A helical tyrosine stands out on the binding site of this ArsR family transcriptional regulator from a Candidatus Bathyarchaeota archaeon: all three heavy-chain CDR loops of the starting antibody Fv converge on it. The structures and binding outcomes described here are a computer model's predictions, and none has been measured.

Target sequence: MNKLQEEDVLISIEDILSSRGRVRILKLLLEQEELNISAIMHKCALNYSAVVYHLGKLVEAGLVKEKRFGKIRIFKIDKNNPVNILLSRVFESLNRIDSSEYKVNDRY

Starting Fv: VH: QVQLVQSGAEVKKPGASVKVSCKASGYTSTPSDIHWVRQAPGQGLEWMGWIYPEEGWTNYAQKFQGRVTMTRDTSISTAYMELSRLRSDDTAVYYCARYISIWSGGEFTENVYWGQGTLVTVSS VL: DIQMTQSPSSLSASVGDRVTITCRASQSIEDILNWYQQKPGKAPKLLIYAASNLQSGVPSRFSGSGSGTDFTLTISSLQPEDFATYYCQQDFGIPTTFGQGTKVEIK

Predicted structure:
């Protein structure tokens, strides 16, 4: 077990969720399980540097794993991480709220 | 170690097109963006767009949408920027820049390698 | 688009002075900000990446700080070779954008 996974368990949820860009990436990967970097850039409207930065933090936190096929980098949700299980439930619940007649009004 | 060599200076008439090349030398297996940035005489840096060479995906600044095309030939490690319907205010030095961003060992690092620039002069 | 505003547009300083250049983003870019140095007739050179990380080979008199919207480049003791124009760049959102530049002149 490498040192990164032990530290990731101790890192607070506030640190994981403290960035809009990182939350966008995490939410996307929870919905679609795995994507390459270019798909993440496109779907999150983030530049390469920002995506690499945030994916690095998500991998270090143990929420995302990287798979490489030559030059292609694939990032996948770690389904066994209990934080991912809980966050998936939160985002699914929020999607149901957004799809109802009653919506939370916020900043678009 | 990574070097970007651009094609030579060009003089064009209004209404013409220009295609600038940017050839990478030096070994790297790390995916990266190639950005195109121009600088008019006495002016600041203006981002034009980027291309992700592995998949050919491009993103252009709104100002240049419809006039710029960025392509690549991965077999010769070369990226291209073509600007059409040139105007006198397109006179500038055009740079390519390769952004290499890496997360390794809990650390983010970034290197940016610039080409030497290509002067494009648009005059009647 | 995320607008980057540098201040000042230009400054004059003596060798040995501490120089401070600021850059403000129109919305949070977290810490995904680069600083570049450009000398006349040359391509830009990366000095600082991710707001505060010094690029290899850049003298330690250069430092960067800030996060969110407000960022600072500092030259602790200005040298004759630091006469140049400095640019910030956000590389957080699409499209990437540059500040307008700050010209540093030696008195």
């Amino acid at each position: 077990m490498n040192k990164l996974q032990e530290e990731d368990v101790l890192i607070s949820i506030e640190d994981i969720l403290s960035s809009r860009g990182r939350v966008r990436i995490l939410k996307l990967l929870l919905e679609q399980e795995e994507l390459n970097i270019s798909a993440i850039m496109h779907k999150c409207a983030l530049n390469y540097s920002a995506v690499v930065y945030h994916l690095g933090k998500l991998v270090e936190a143990g929420l995302v794993k990287e798979k490489r096929f030559g030059k292609i980098r694939i990032f996948k949700i770690d389904k066994n991480n209990p934080v991912n299980i809980l966050l998936s439930r939160v985002f699914e619940s929020l999607n149901r709220i957004d799809s109802s007649e009653y919506k939370v009004n916020d900043r678009y | 170690q990574v070097q970007l060599v651009q094609s030579g200076a060009e003089v064009k008439k209004p209404g013409a097109s220009v295609k600038v090349s940017c050839k990478a030398s030096g070994y790297t297996s790390t995916p990266s963006d190639i950005h195109w940035v121009r600088q008019a005489p006495g002016q600041g840096l203006e981002w034009m767009g980027w291309i992700y060479p592995e998949e050919g995906w491009t993103n252009y600044a709104q100002k240049f949408q419809g006039r710029v095309t960025m392509t690549r030939d991965t077999s010769i490690s070369t990226a291209y920027m073509e600007l059409s319907r040139l105007r006198s205010d397109d006179t500038a030095v055009y740079y390519c820049a390769r952004y290499i961003s890496i997360w390794s060992g809990g650390e983010f690092t970034e290197n940016v390698y610039w080409g030497q620039g290509t002067l494009v002069t648009v005059s009647s | 688009d995320i607008q980057m505003t540098q201040s000042p547009s230009s400054l004059s300083a003596s060798v040995g002075d501490r120089v401070t250049i600021t850059c403000r983003a129109s919305q949070s870019i977290e810490d995904i900000l680069n600083w570049y140095q450009q000398k006349p007739g040359k391509a830009p050179k990366l000095l600082i990446y991710a707001a505060s990380n010094l690029q290899s080979g850049v003298p330690s008199r250069f430092s960067g700080s800030g996060s969110g919207t407000d960022f600072t480049l500092t030259i602790s003791s200005l040298q004759p070779e630091d006469f140049a124009t400095y640019y910030c760049q956000q590389d957080f959102g699409i499209p990437t954008t540059f500040g307008q530049g700050t010209k540093v002149e030696i008195k």

Antibody residues carry the prefix H: or L: for the heavy or light chain, and residues without a prefix, such as that tyrosine, Tyr48, belong to the target. Numbering is sequential along each chain and follows no antibody scheme. Each round builds on the reference, the best design so far, which is initially the starting Fv.

## Round 1: H:P31I/L:E30Y

H:Pro31 in CDR-H1 only grazes Tyr48, while L:Glu30 in CDR-L1 hydrogen-bonds to Ser19, His54 and the backbone of Gly21. With isoleucine and tyrosine in their places, the predicted interaction suffers badly, and the reference stays.

The variant cannot be placed reliably on the target. A bulky tyrosine probably cannot reproduce the carboxylate's hydrogen bonds, although losing the proline may also contribute.

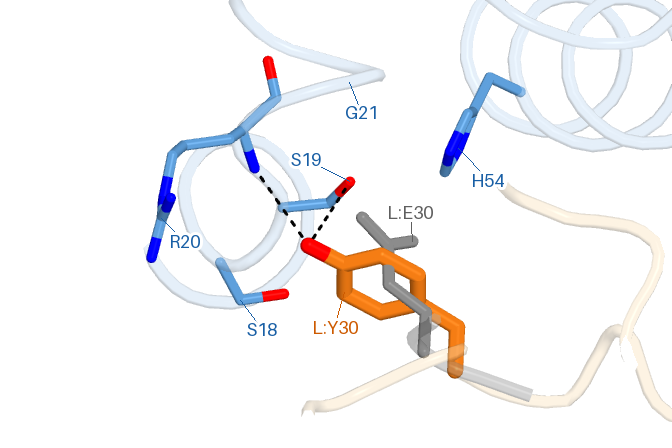
L:E30Y beside target Ser19, Gly21 and His54, with the old side chain gray, the new one orange and target residues blue. Here and below, any dashes link polar atoms that lie close in one sampled model; the text counts only contacts that most of the models share.

## Round 2: H:S101L

H:Ser101 in CDR-H3 lies against Tyr48 and Val52 and hydrogen-bonds to Ser49. With leucine installed, the Fv is expected to be a far inferior binder, and the substitution is dropped.

No dependable binding mode emerges. The likely trouble is fit, since leucine puts a bulky, branched side chain where a small one sits close to the target helix.

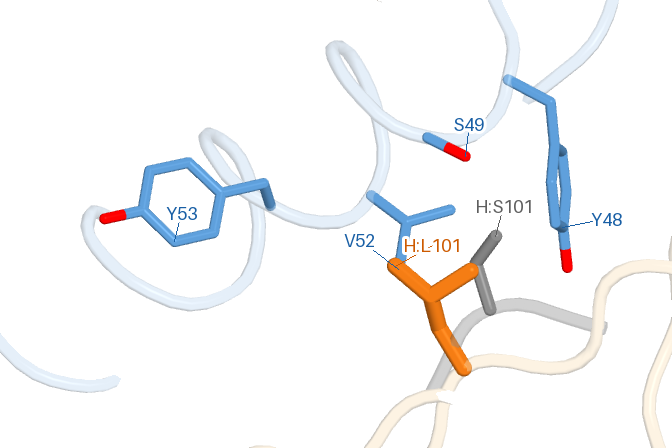
H:S101L with target Tyr48, Ser49, Val52 and Tyr53.

## Round 3: H:P31M/L:I94L

Methionine replaces H:Pro31 at the edge of Tyr48, and leucine replaces L:Ile94, a CDR-L3 residue resting on Ala45, Leu46 and Asn47. Predicted affinity roughly matches the reference, so neither substitution is kept.

L:Leu94 covers the same residues as its isomer, and H:Met31 makes a backbone hydrogen bond to Tyr48. The pair seems to preserve the interface without adding much to it.

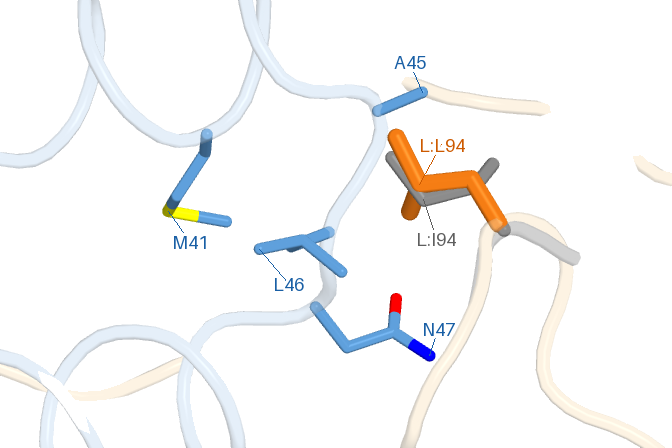
L:I94L with target Met41, Ala45, Leu46 and Asn47.

## Round 4: H:W103F

H:Trp103 in CDR-H3 spreads across Tyr53, Gly56, Lys57 and Glu60 and hydrogen-bonds to the Gly56 backbone. Phenylalanine here strengthens the modelled interaction, and the variant becomes the reference.

H:Phe103 stays against Tyr53, Gly56 and Lys57 but gives up the hydrogen bond. Glycine leaves a shallow hollow on a helix surface, and the smaller ring may settle into it more comfortably than the indole does.

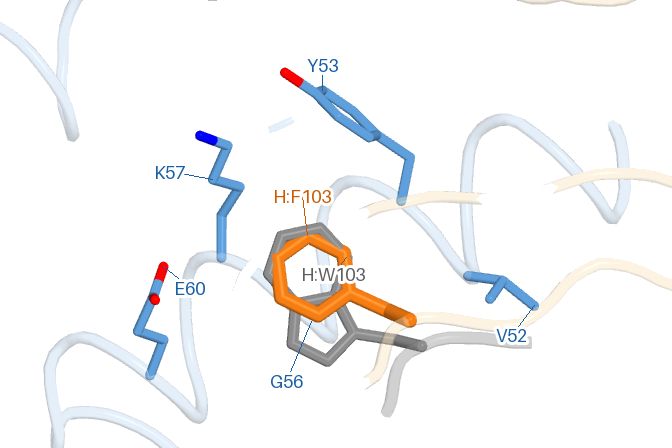
H:W103F with target Tyr53, Gly56, Lys57 and Glu60.

## Round 5: H:P31L/H:F103L

In the current reference, H:Pro31 touches Arg73 and makes a backbone hydrogen bond to Tyr48, while H:Phe103 covers Tyr53, Gly56 and Lys57. With leucine at both positions, the variant behaves in the model as a severely compromised binder and is discarded.

The Fv shifts on the target. H:Leu31 now leans on Tyr48 and Lys71, and H:Leu103 keeps Gly56 but leaves Tyr53 and Lys57 for Leu55, Arg73 and Phe75. L:Glu30 gains a salt bridge to Arg22, while H:Glu55 loses its hydrogen bond to Asn36. Removing the flat ring may unseat CDR-H3, but the effects of the two substitutions cannot be separated.

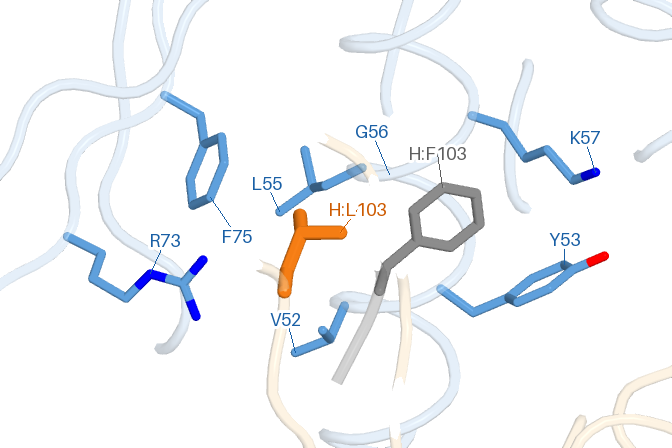
H:F103L with target Tyr53, Leu55, Gly56, Lys57, Arg73 and Phe75.

## Round 6: L:F92S

L:Phe92 in CDR-L3 rests on Leu46 and shares a main-chain hydrogen bond with Asn47. Computed binding for the serine variant is essentially unaltered, and the reference stands.

L:Ser92 hardly reaches Leu46, and the Fv repositions. H:Asp33 gains contacts with Asn47 and the Tyr48 backbone, while H:Trp50 leaves Met41 and H:Glu55 leaves Asn36. Gains and losses plausibly cancel, so a similar outcome need not mean a similar interface.

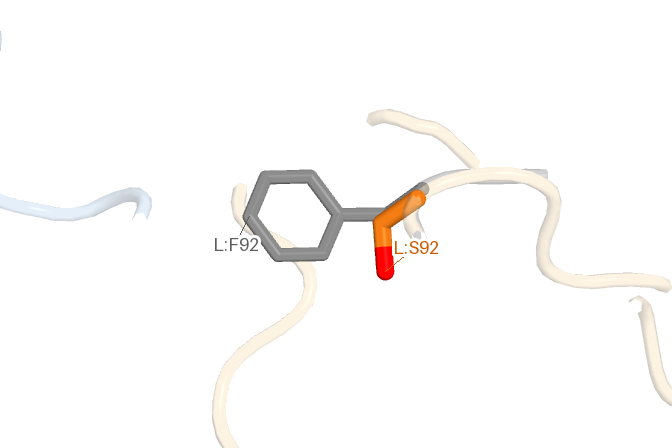
L:F92S, with the old binder laid onto the new pose.

## Round 7: H:G106D

H:Gly106 in CDR-H3 sits just within reach of Glu60. With aspartate there, the predicted interaction suffers, so glycine stays.

The new carboxylate lies close to that of Glu60, and H:Phe108 loses contact with Ser49. Repulsion between like charges is the simplest explanation, though the loop may also miss glycine's flexibility.

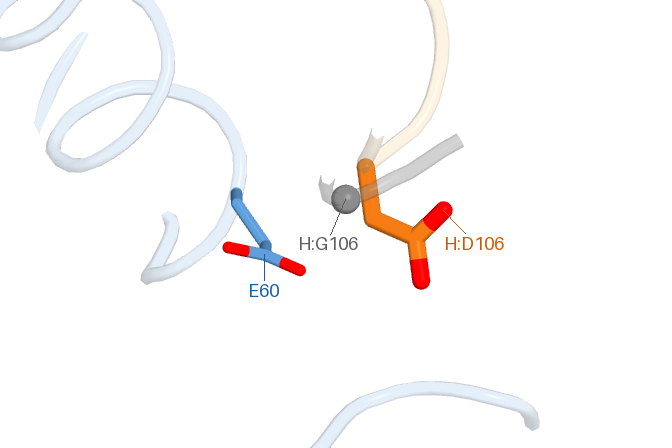
H:G106D with target Glu60.

## Round 8: H:F108V/L:E30Q

H:Phe108 in CDR-H3 lies over Ser49, Val52 and Tyr53, and L:Glu30 hydrogen-bonds to Ser19, His54 and the Gly21 backbone. With valine and glutamine installed, the Fv is predicted to be a much poorer binder, and both are dropped.

The model finds no trustworthy arrangement for the complex. Valine removes a broad aromatic surface, and glutamine removes a charge that probably reinforces the hydrogen bonds. Either loss could be responsible.

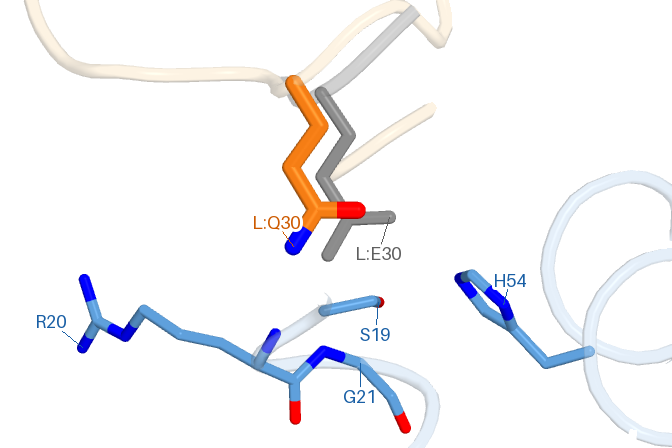
L:E30Q with target Ser19, Arg20, Gly21 and His54, the variant laid onto the earlier design's pose.

## Round 9: H:F108G/L:F92I

Glycine takes the H:Phe108 ring away from Ser49, Val52 and Tyr53, and isoleucine replaces L:Phe92 beside Leu46 and Asn47. Predicted affinity falls far below that of the reference, which is retained.

The placement is too uncertain for contacts to be read. Since L:Phe92 can give way to serine, suspicion falls on H:F108G, although a β-branched isoleucine could bring problems of its own.

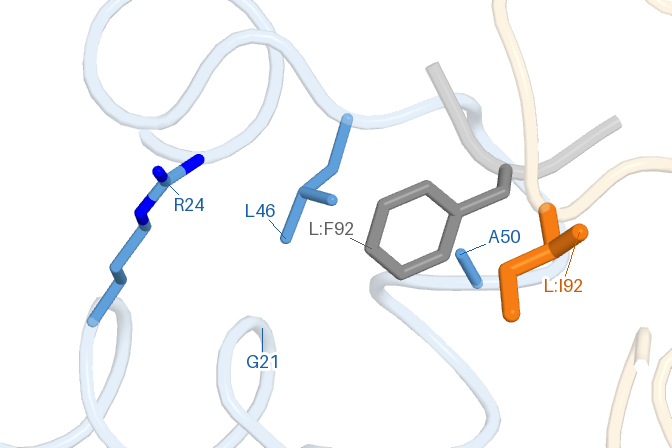
L:F92I with target Gly21, Arg24, Leu46 and Ala50.

## Round 10: H:E110D

H:Glu110 in CDR-H3 makes only glancing contact with Ser49 in this model of the reference. Shortening it to aspartate weakens the predicted interaction, and the substitution is not kept.

H:Asp110 has the same marginal contact, so the contacts do not explain the loss.

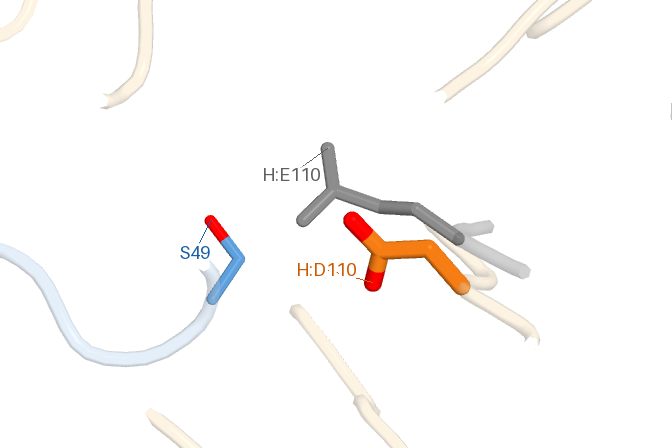
H:E110D with target Ser49.

## Round 11: H:F108I

H:Phe108, over Ser49, Val52 and Tyr53, becomes isoleucine with no accompanying change. The variant behaves as a badly compromised binder in the prediction, and phenylalanine remains.

No convincing complex forms, and here a single substitution accounts for it. Together with the valine and glycine variants, this suggests that hydrophobicity alone is not enough and that the position needs the reach or flat face of a ring.

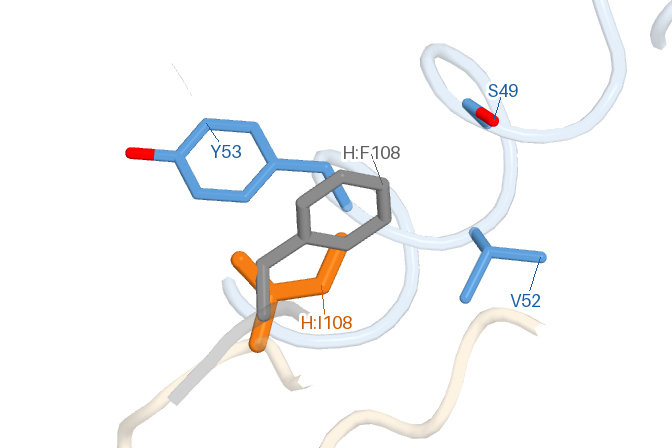
H:F108I with target Ser49, Val52 and Tyr53.

## Round 12: H:S101N

Asparagine replaces H:Ser101, which sits against Tyr48 and Val52. Computed binding is about the same, so the reference is unchanged.

H:Asn101 keeps those contacts and also touches and hydrogen-bonds to Ser49. Asparagine is not much smaller than leucine, so its flat, polar amide may be what lets it fit where leucine's methyl groups apparently do not.

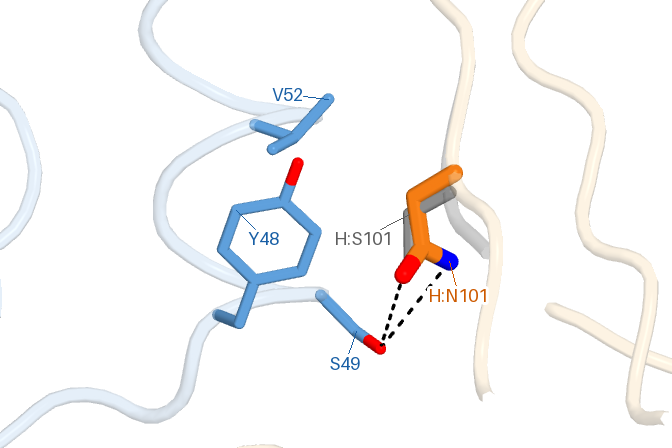
H:S101N with target Tyr48, Ser49 and Val52.

## Round 13: H:Y52K

H:Tyr52 in CDR-H2 contacts Ser38 and Tyr48. With lysine in its place, the predicted interaction is largely unaffected, and tyrosine is retained.

H:Lys52 reaches Ser38 but not Tyr48, and H:Glu55 loses its hydrogen bond to Asn36. Those contacts seem to contribute little, or lysine compensates in a way the contacts do not reveal.

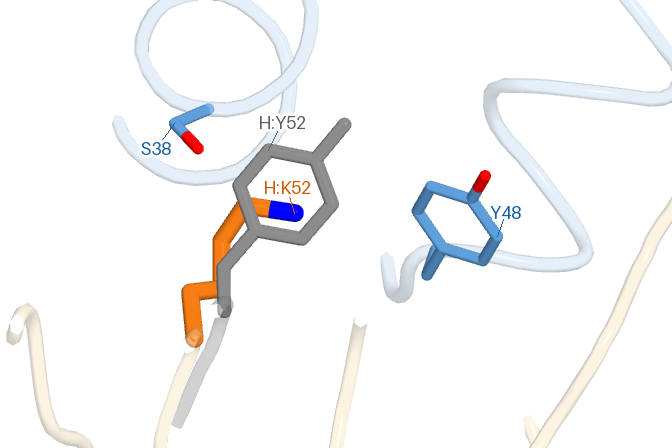
H:Y52K with target Ser38 and Tyr48.

## Round 14: H:W57Y

H:Trp57 in CDR-H2 touches only Ser38 in the current reference. With tyrosine installed, the Fv is expected to be a superior binder, and it becomes the reference.

H:Tyr57 lies along Ser38, Met41 and His42 and hydrogen-bonds to the histidine. Nearby, H:Tyr52 gains Met41 and H:Glu55 gains a hydrogen bond to the Ser38 backbone, although H:Phe108 loses Ser49. The slimmer ring with its polar tip probably lets CDR-H2 sit closer to this helix.

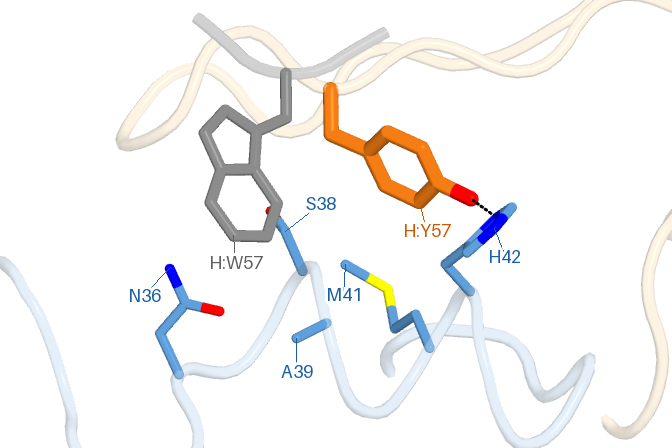
H:W57Y with target Ser38, Met41 and His42.

## Round 15: H:S101P/H:E110L

H:Ser101 and H:Glu110 both hydrogen-bond to Ser49 in this reference, and the serine also touches Tyr48 and Val52. With proline and leucine in their places, predicted affinity rises, and the pair is carried forward.

H:Pro101 nestles against Tyr48, Ser49 and Val52, while H:Leu110 only brushes Ser49. Both hydrogen bonds disappear, as does the one from H:Pro31 to Tyr48. Proline may stiffen the loop while fitting compactly, and leucine may avoid the cost of partly burying a charge. Neither is tested alone, so the credit belongs to the pair.

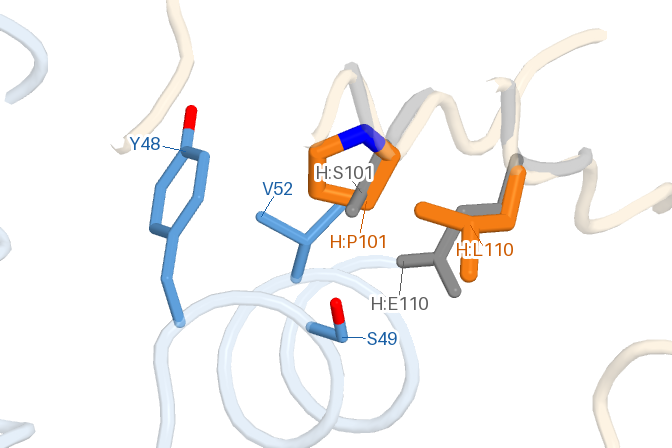
H:S101P/H:E110L with target Tyr48, Ser49 and Val52.

## Round 16: H:S29D

H:Ser29 in CDR-H1 lies at the rim of the interface, scarcely reaching Lys71. Computed binding with aspartate is effectively unaltered, and serine stays.

H:Asp29 remains peripheral and forms no salt bridge. Opposite charges probably offer little when they are this loosely paired.

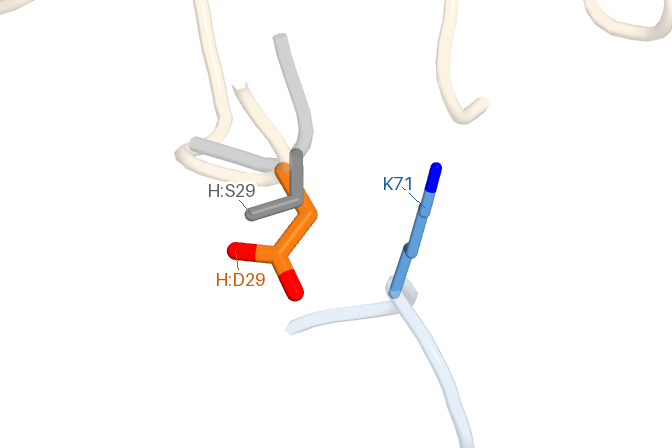
H:S29D with target Lys71.

## The resulting design

The best design overall is the round 15 variant, H:W57Y/H:S101P/H:W103F/H:E110L, with the light chain unchanged. It is predicted to bind far better than the starting Fv, and its interface is modelled with confidence.

Final Fv: VH: QVQLVQSGAEVKKPGASVKVSCKASGYTSTPSDIHWVRQAPGQGLEWMGWIYPEEGYTNYAQKFQGRVTMTRDTSISTAYMELSRLRSDDTAVYYCARYIPIFSGGEFTLNVYWGQGTLVTVSS VL: DIQMTQSPSSLSASVGDRVTITCRASQSIEDILNWYQQKPGKAPKLLIYAASNLQSGVPSRFSGSGSGTDFTLTISSLQPEDFATYYCQQDFGIPTTFGQGTKVEIK

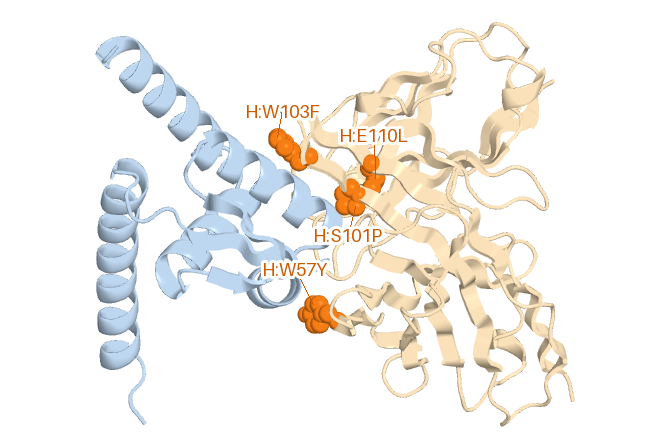
The whole final complex, with the target pale blue, the binder pale orange and the side chains that differ from the start as orange spheres.

## What this target wants

The predictions favor aromatic rings from CDR-H3 against the helix bearing Tyr53. H:Phe108 rests on that tyrosine, and every replacement tried fares far worse, including isoleucine alone. Over Gly56, H:Phe103 is preferred to tryptophan. Near Tyr48, Ser49 and Val52, compact H:Pro101 paired with H:Leu110 does better than the original hydrogen-bonding pair. On the neighbouring helix, H:Tyr57 supplies both a ring for Met41 and a hydrogen bond for His42.

In the light chain, the favored design keeps the L:Glu30 carboxylate at Ser19, Gly21 and His54, though its importance is inferred only from double substitutions. CDR-L3 holds Ala45 to Asn47 partly through its backbone, which may explain why some side-chain changes there are tolerated.

The predictions argue against losing the H:Phe108 ring, placing leucine at H:101, putting an acid at H:106 beside Glu60, and shortening H:Glu110 to aspartate. Leucine at H:103 is also suspect. Overall, they favor side chains that fit the helical surfaces closely, even at the price of a hydrogen bond.